The target is a bacterial DUF2442 domain-containing protein.

Target sequence: MKIIEKYQEEIQDLAIKSAHYIGDFAIRISFSDGAEKLVDFKPFLNANNHPEIKKYEKEENFKQFKIMNGNLDWNDFELCFPFEDLYHNTILHEESSAIS

Starting nanobody, numbered sequentially along the chain: QVQLQESGGGLVQPGGSLRLSCAASGRIFSSDFMSWFRQAPGKEREFVATAAWSGGRTFYADSVQGRFTVSRDNAKNTVYLQMNSLKPEDTAVYYCAINRYGRFSSFVAYWGQGTQVTVSS

Co-folded model of the target and the binder:
């Protein structure tokens, strides 16, 4: 109970304000608390051989992200990363041992 | 480790309504999306609806848009699927899921056991 409420409150208080593509599948993300993170998506794209996301290995498709409701979104929930992974810059670390 | 338990399935006449519930238990490091999928006999499991954890965003398959509503009760760690105007083609086993990277079933980290919904006169 407490752990779930704590996570939800942190998530509700934070949002992505802006996101700028830097090149080579990296995005600079500015958060509502003033934090900035340079997030490198290339390792995720290289490590995940899902046929549903292969088109995002083309830079022209990867650049078409949008900020929707305070998070990044590609093509109406086709690809979307957990907010916590973007904020903590951990998109490869969480769940890897549980899934692999 | 997360465990998902669906409930609320059953037999209903065309035009009727059902409300499904899914309770999540265990430690959730990221409650990214709580989603509903369904699988009819002889068909692939398909996306139905999801509630994204941030900002209250919801997404629906075209086939259920306007008839189904997904919602969450964060205090109970529970997601709901309100199904209205049910049709025989909605007959399926409905699965609760936690998925991370979008709407495809290959992104599901945890599956529930499923609950049967049967729409028949």

All structures and binding outcomes here are computed, not measured.

## Round 1: CDR2 and CDR3 charges

After p.Arg57Glu, p.Tyr101Glu and p.Arg103His, the predicted interface is less stable than that of the starting design, our first reference. The swaps make the loops more negative, which may suit an acidic target poorly. Neither design docks convincingly, though, so contacts cannot explain the result. We keep the starting sequence.

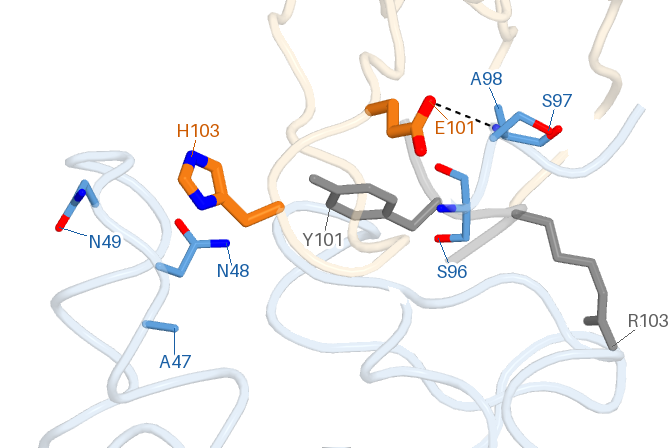
p.Tyr101Glu and p.Arg103His near target Asn48, Asn49 and Ser97, with the old binder superposed on the new pose, old side chains gray, new ones orange and target residues blue. Throughout, dashed lines are the polar contacts of just the one model drawn; some don't hold up in repeat predictions, and the text doesn't count them.

## Round 2: CDR1 asparagines

Adding p.Ser30Asn and p.Asp32Asn should make binding much tighter. A credible pose appears, with binder Asn30 against target Glu84 and Asn32 making no lasting contact. Removing the aspartate may ease repulsion from the acidic surface, but I cannot separate the two effects. This becomes the reference.

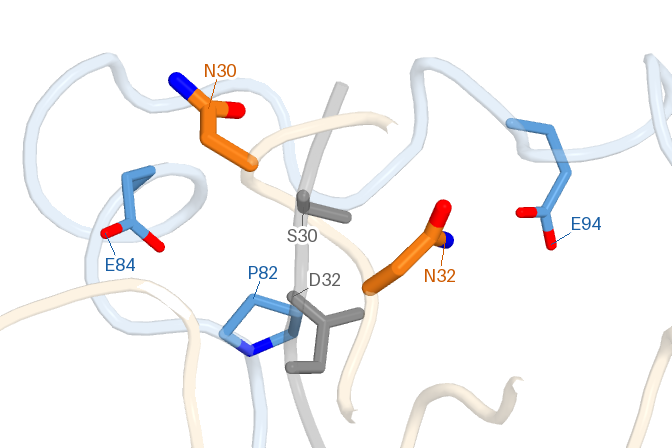
p.Ser30Asn and p.Asp32Asn with target Pro82, Glu84 and Glu94.

## Round 3: positions 30, 50 and 53

The sequence containing p.Asn30Arg, p.Thr50Val and p.Trp53His is predicted to bind more loosely. Arg30 gives up target Glu84 despite their complementary charges. His53 only grazes Glu84, where the larger tryptophan lay against both it and Gln12, and binder Arg57 leaves target Phe83. Val50 meets target Phe77 as threonine did, so the cost probably lies in the packing lost elsewhere. The reference stands.

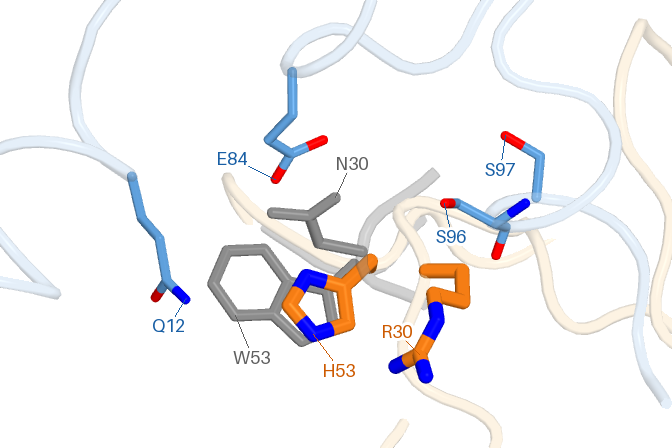
p.Asn30Arg and p.Trp53His near target Gln12 and Glu84, with the old binder superposed on the new pose.

## Round 4: positions 101 and 106

Together, p.Tyr101Val and p.Ser106Ile leave the nanobody a far weaker predicted binder, with no reliable pose. In the reference, CDR3's Tyr101 rests on target Phe44 and Phe81 and forms a main-chain hydrogen bond with Cys80, while Ser106 hydrogen-bonds to target His50. Valine is probably too short for that aromatic cluster, and isoleucine has no hydroxyl. Neither swap is kept.

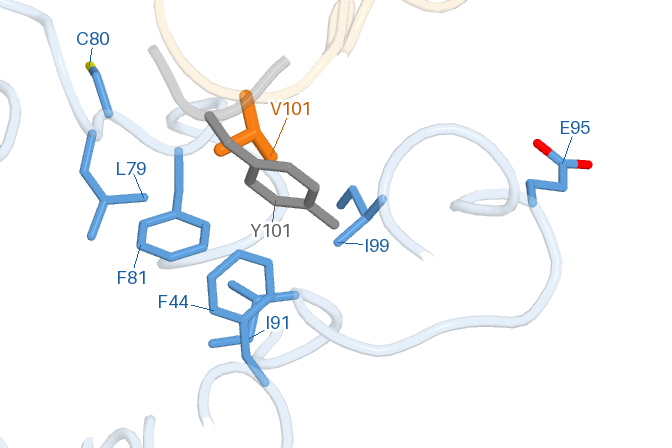
p.Tyr101Val with target Phe44, Cys80 and Phe81.

## Round 5: CDR3 arginines

Once p.Arg100Glu and p.Arg103Leu are introduced, the nanobody is expected to bind much more weakly, and docking becomes uncertain. Binder Arg100 had lain on target Pro82, formed a salt bridge with Asp85 and hydrogen-bonded to the His93 backbone; glutamate would set like charges together. Arg103 had hydrogen-bonded to the backbones of target Asp76 and Phe77 and lain along Phe77 and Glu78, an acidic stretch that plausibly prefers a long cation. Both arginines stay.

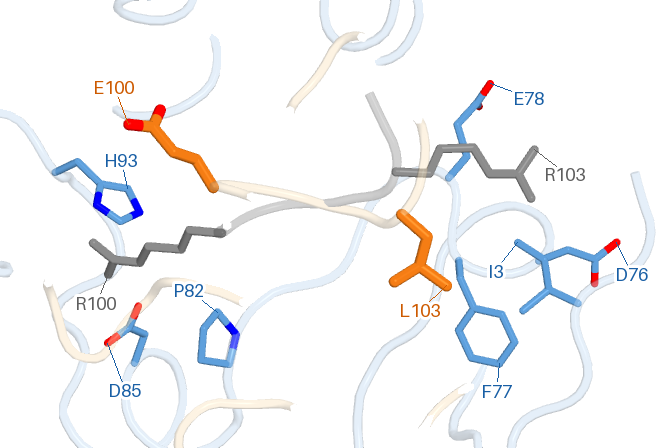
p.Arg100Glu and p.Arg103Leu with target Asp76, Phe77, Glu78 and Asp85.

## Round 6: positions 59, 102 and 107

The modelled interface after p.Phe59Leu, p.Gly102Asn and p.Phe107Tyr is far less stable, and no dependable pose remains. In CDR2, Phe59 had covered target Phe77 and Cys80, while CDR3's Phe107 met target His50 and Ile53. Binder Gly102 skims target Phe77, Glu78 and Cys80, perhaps leaving no room for a side chain. Any of the swaps could be responsible, and all are dropped.

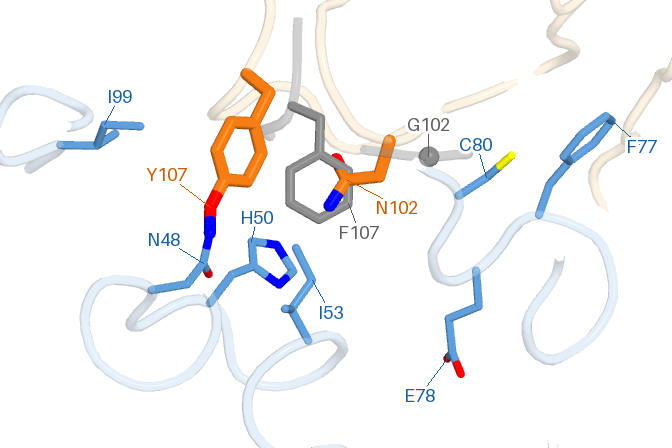
p.Phe107Tyr and p.Gly102Asn with target His50, Ile53, Phe77 and Cys80.

## Round 7: positions 99 and 104

Introducing p.Asn99Tyr and p.Phe104Met should weaken binding greatly. Binder Asn99 had only brushed target Phe77, and Phe104 had lain against target Glu52 and Glu78. Tyrosine may crowd the base of CDR3, and flexible methionine lacks the ring's flat face, but the variant has no trustworthy pose in which to check either idea. The reference is unchanged.

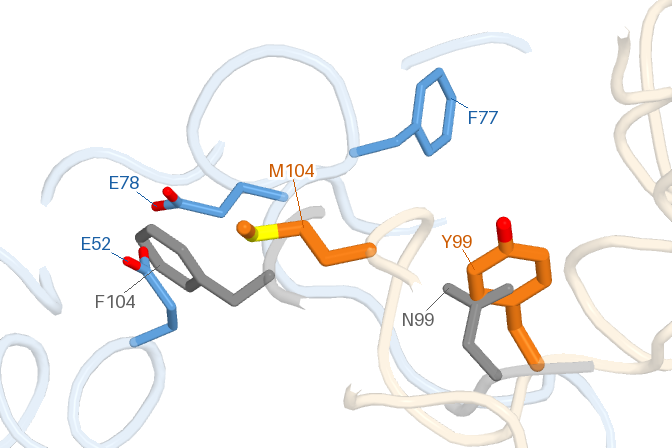
p.Phe104Met and p.Asn99Tyr with target Glu52, Phe77 and Glu78.

## Round 8: positions 103, 106 and 110

With p.Arg103Leu, p.Ser106Thr and p.Tyr110Trp, the sequence is predicted to bind far more loosely and no longer settles on the target. Threonine retains the hydroxyl that Ser106 offered target His50, and binder Tyr110 had no consistent contact. That makes the loss of Arg103 along target Asp76 to Glu78 my main suspect, as it also featured in round 5. We keep none of these.

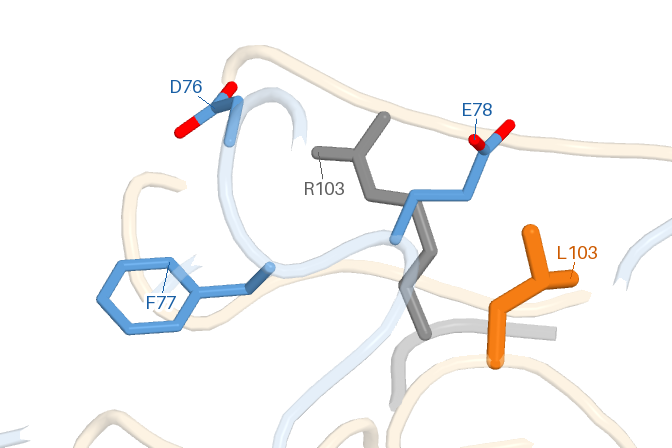
p.Arg103Leu with target Asp76, Phe77 and Glu78.

## Round 9: positions 54, 104 and 106

The swaps p.Ser54Thr, p.Phe104Tyr and p.Ser106Phe make the nanobody a stronger predicted binder. Tyr104 keeps the ring against target Glu52 and Glu78, reaches Ile53 and adds a hydrogen bond to Glu78. Phe106 trades serine's hydrogen bond for packing across target His50, Glu52 and Ile53, while neighboring binder Phe107 releases His50. In CDR2, position 54 exchanges a hydrogen bond to target Glu84 for contact with Gln12.

Elsewhere, binder Phe33 gains target Phe81, Trp53 reaches target Gln8, and Arg103 bonds to the target's Asn75 backbone. Broader aromatic coverage is a plausible source of the gain, although no swap is isolated. This is the new reference.

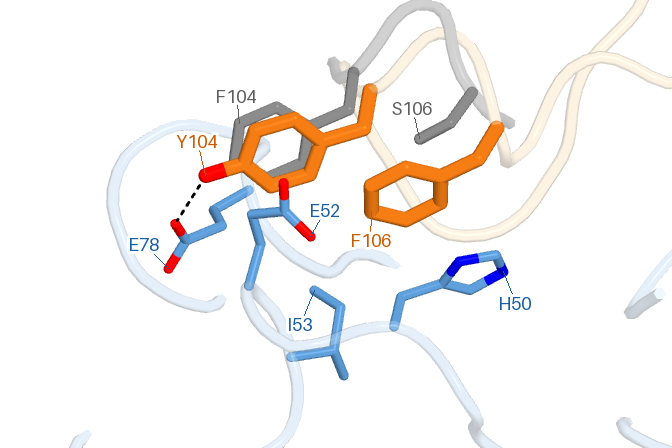
p.Phe104Tyr and p.Ser106Phe with target His50, Glu52, Ile53 and Glu78.

## Round 10: positions 33, 59, 101 and 102

Once p.Phe33Ile, p.Phe59Ile, p.Tyr101Leu and p.Gly102Ala are in place, predicted binding becomes much weaker and the nanobody docks differently. Leu101 lies on target Ile53, Glu78 and Leu79, abandoning Phe44, Phe81 and the backbone bonds to Cys80 and Ile91. Ile33 holds target Phe77 and Cys80 but loses Phe81 and Pro82, Ile59 leaves Phe77, and Ala102 makes only glancing contact. I suspect Tyr101 had been setting the loop's register. The reference holds.

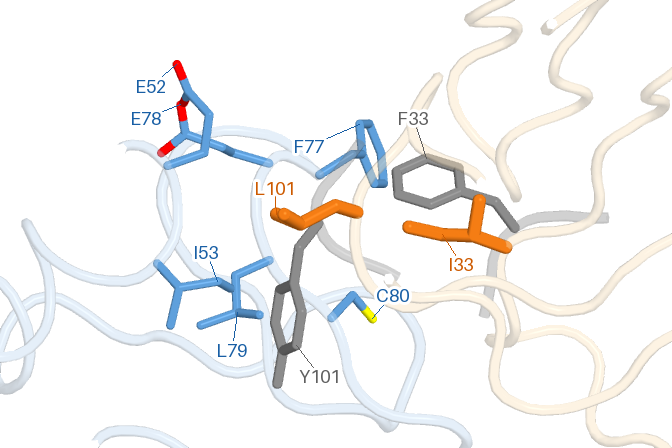
p.Tyr101Leu and p.Phe33Ile near target Ile53, Phe77, Leu79 and Cys80, with the old binder superposed on the new pose.

## Round 11: positions 29, 31, 33 and 57

Following p.Phe29Tyr, p.Ser31Val, p.Phe33Leu and p.Arg57Gly, the computed interface is more stable, even though each swapped position touches less. Position 29 leaves target Glu95 and just brushes Gln8, Val31 loses target Pro82, and Leu33 retains only Phe77 and Cys80. Gly57 merely grazes target Phe77, giving up arginine's bonds to the backbones of Leu14, Asn69 and Gly70.

The pose shifts, however. Binder Asn32 picks up target Pro82, Ala52 meets Phe77 as binder Phe47 and Thr50 leave it, and Trp53 moves from target Gln8 to hydrogen-bond with the Met68 backbone. Smaller residues at 33 and 57 may let CDR2 seat better. All four swaps enter the reference.

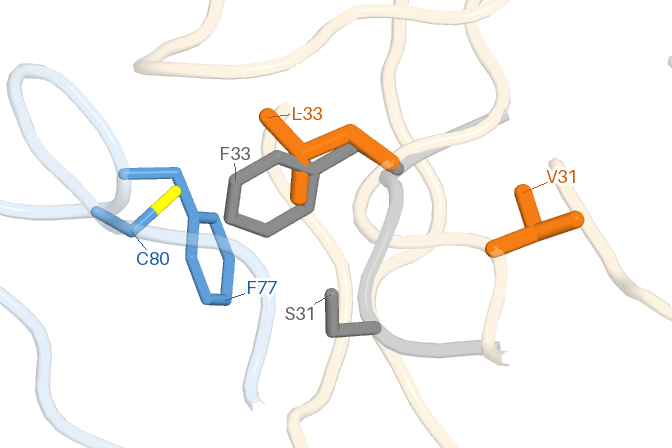
p.Phe33Leu and p.Ser31Val with target Phe77 and Cys80, the old binder superposed on the new pose.

## Round 12: positions 100, 106 and 110

Adding p.Arg100Tyr, p.Phe106His and p.Tyr110Leu should make binding weaker. Tyr100 loses arginine's bond to the target's Ser96 backbone but packs more widely, on Pro82, Asp85, Ser97 and Ile99, and bonds to Asp85. Binder Asn30 also gains target Glu84 and Asp85. Against that, His106 keeps only target His50, and Tyr101 loses its bond to the target's Leu92 backbone; position 110 remains uninvolved. Reduced coverage at 106, or the lost positive charge, may outweigh the gains. The swaps are discarded.

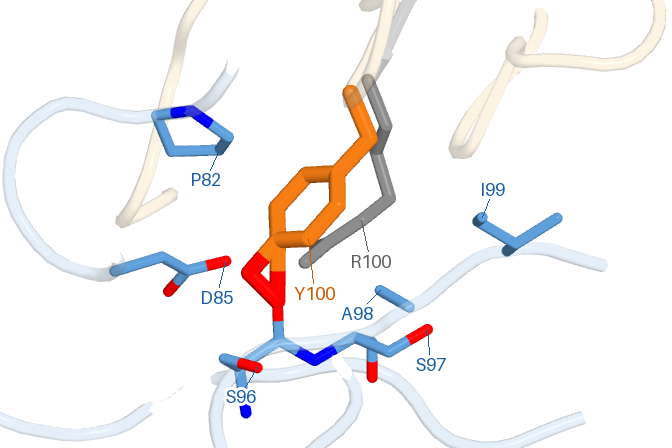
p.Arg100Tyr with target Pro82, Asp85, Ser97 and Ile99.

## Round 13: positions 33 and 109

The variant carrying p.Leu33Asn and p.Ala109Ser is predicted to bind much more loosely. Asn33 touches target Phe77 but not Cys80, and Ser109 loses a faint contact with target Ala98. As the pose shifts, binder Val31 gains target Glu84, but the contacts that Asn32, Ala52 and Trp53 acquired in round 11 disappear. A polar amide probably suits this hydrophobic patch poorly. We stay with the reference.

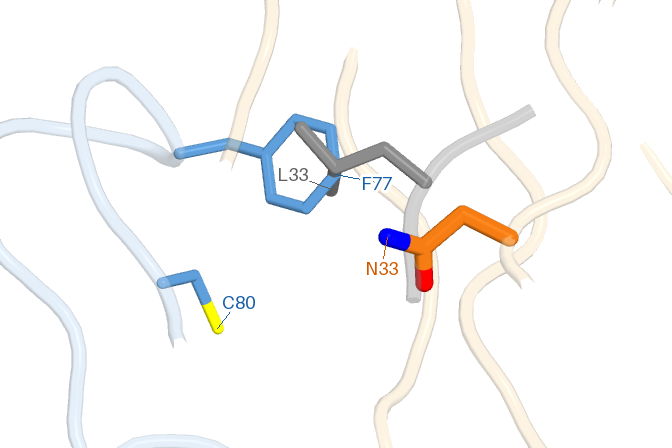
p.Leu33Asn with target Phe77 and Cys80.

## Round 14: positions 29, 101, 103 and 106

Combining p.Tyr29Leu, p.Tyr101Met, p.Arg103Leu and p.Phe106Ser yields a far weaker predicted binder in a different pose. Met101 leaves target Phe44, Phe81, Pro82 and Leu92 for Glu52, Ile53, Glu78 and Leu79, much as leucine did. Binder Leu29, Leu103 and Ser106 make no persistent contact. Stripping several CDR3 anchors at once probably explains the relocation, and nothing is carried forward.

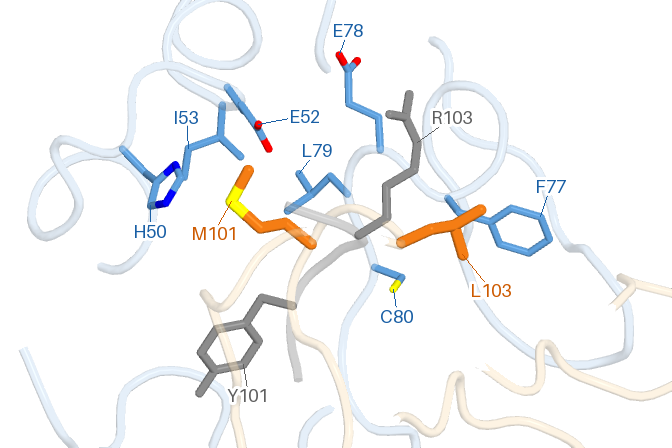
p.Tyr101Met and p.Arg103Leu with target Glu52, Ile53, Glu78 and Leu79.

## Round 15: positions 33 and 55

With p.Leu33Thr and p.Gly55Arg, the nanobody becomes a weaker binder in the prediction. Glycine had barely reached target Asn69, whereas Arg55 bonds to the target's Leu14 backbone and lies on Asn71 and Phe83. Binder Asn32, Thr50 and Gly56 gain contacts too. Yet Thr33 loses target Cys80, and Trp53 loses Met68, Asn71 and Phe77. The new contacts apparently do not compensate, so the reference remains.

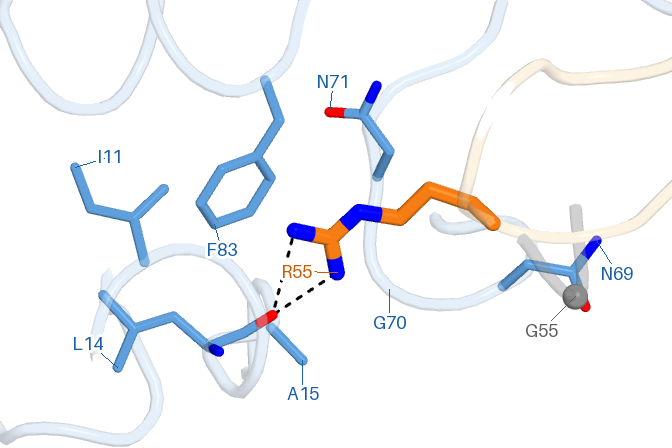
p.Gly55Arg near target Leu14, Asn71 and Phe83, with the old binder superposed on the new pose.

## Round 16: positions 102, 103, 104 and 109

After p.Gly102Ala, p.Arg103Thr, p.Tyr104Phe and p.Ala109Asn, the predicted interface is far less stable and the pose is unresolved. Alanine adds bulk where glycine skimmed target Phe77 to Cys80, threonine lacks arginine's reach and charge, and phenylalanine cannot hydrogen-bond to target Glu78. Binder Ala109 had scarcely touched the target. Since Phe104 supported a pose earlier, I suspect 102 and 103 more. These swaps are dropped.

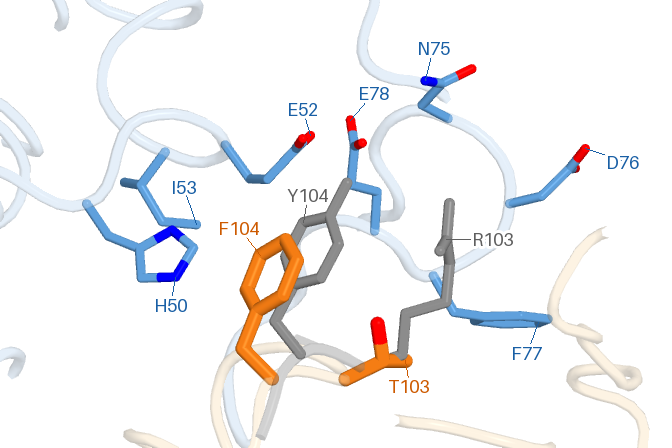
p.Tyr104Phe and p.Arg103Thr with target Glu52, Asp76, Phe77 and Glu78.

## What the predictions favor

The best design comes from round 11 and includes the swaps of rounds 2 and 9. It has a confidently modelled interface and is predicted to bind far better than the start.

Final sequence: QVQLQESGGGLVQPGGSLRLSCAASGRIYNVNLMSWFRQAPGKEREFVATAAWTGGGTFYADSVQGRFTVSRDNAKNTVYLQMNSLKPEDTAVYYCAINRYGRYSFFVAYWGQGTQVTVSS

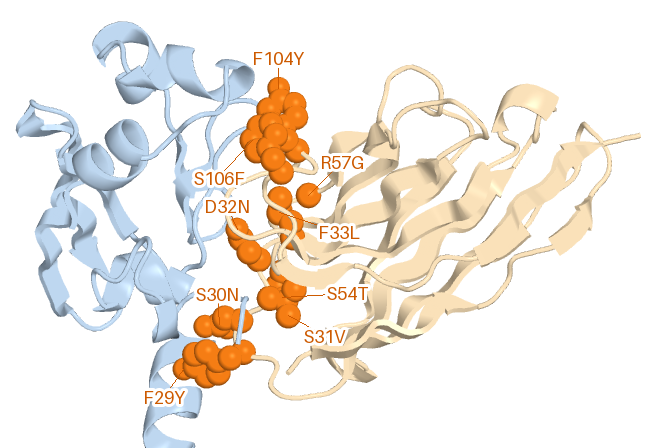
The final complex, with the target pale blue, the binder pale orange and side chains that differ from the start as orange spheres.

The predictions favor a CDR3 laid along the target's Asp76 to Pro82 segment, held by main-chain hydrogen bonds from binder 101 to Cys80 and from binder 103 to Phe77. They favor tyrosine at 101 for target Phe44, Phe81 and Leu92, glycine at 102, and arginine at 103 beside target Asp76 and Glu78. Binder Tyr104, Phe106 and Phe107 together cover the target's His50, Glu52 and Ile53, with the tyrosine hydroxyl bonding to Glu78. Arg100 reaches target Ser96 and Ser97.

Target Phe77 gathers the other loops, favoring hydrophobic Leu33, small Ala52, and aromatic Trp53 and Phe59 from the binder. Neutral Asn32 rests on target Pro82, and the Thr54 backbone bonds to target Asn69.

The models argue against acidic residues in CDR3, nonaromatic replacements at 101, side chains at 102, losing Arg103 and small polar residues at 33. Every swap came with others, so these preferences are inferences, and extra contacts at one position do not guarantee tighter predicted binding.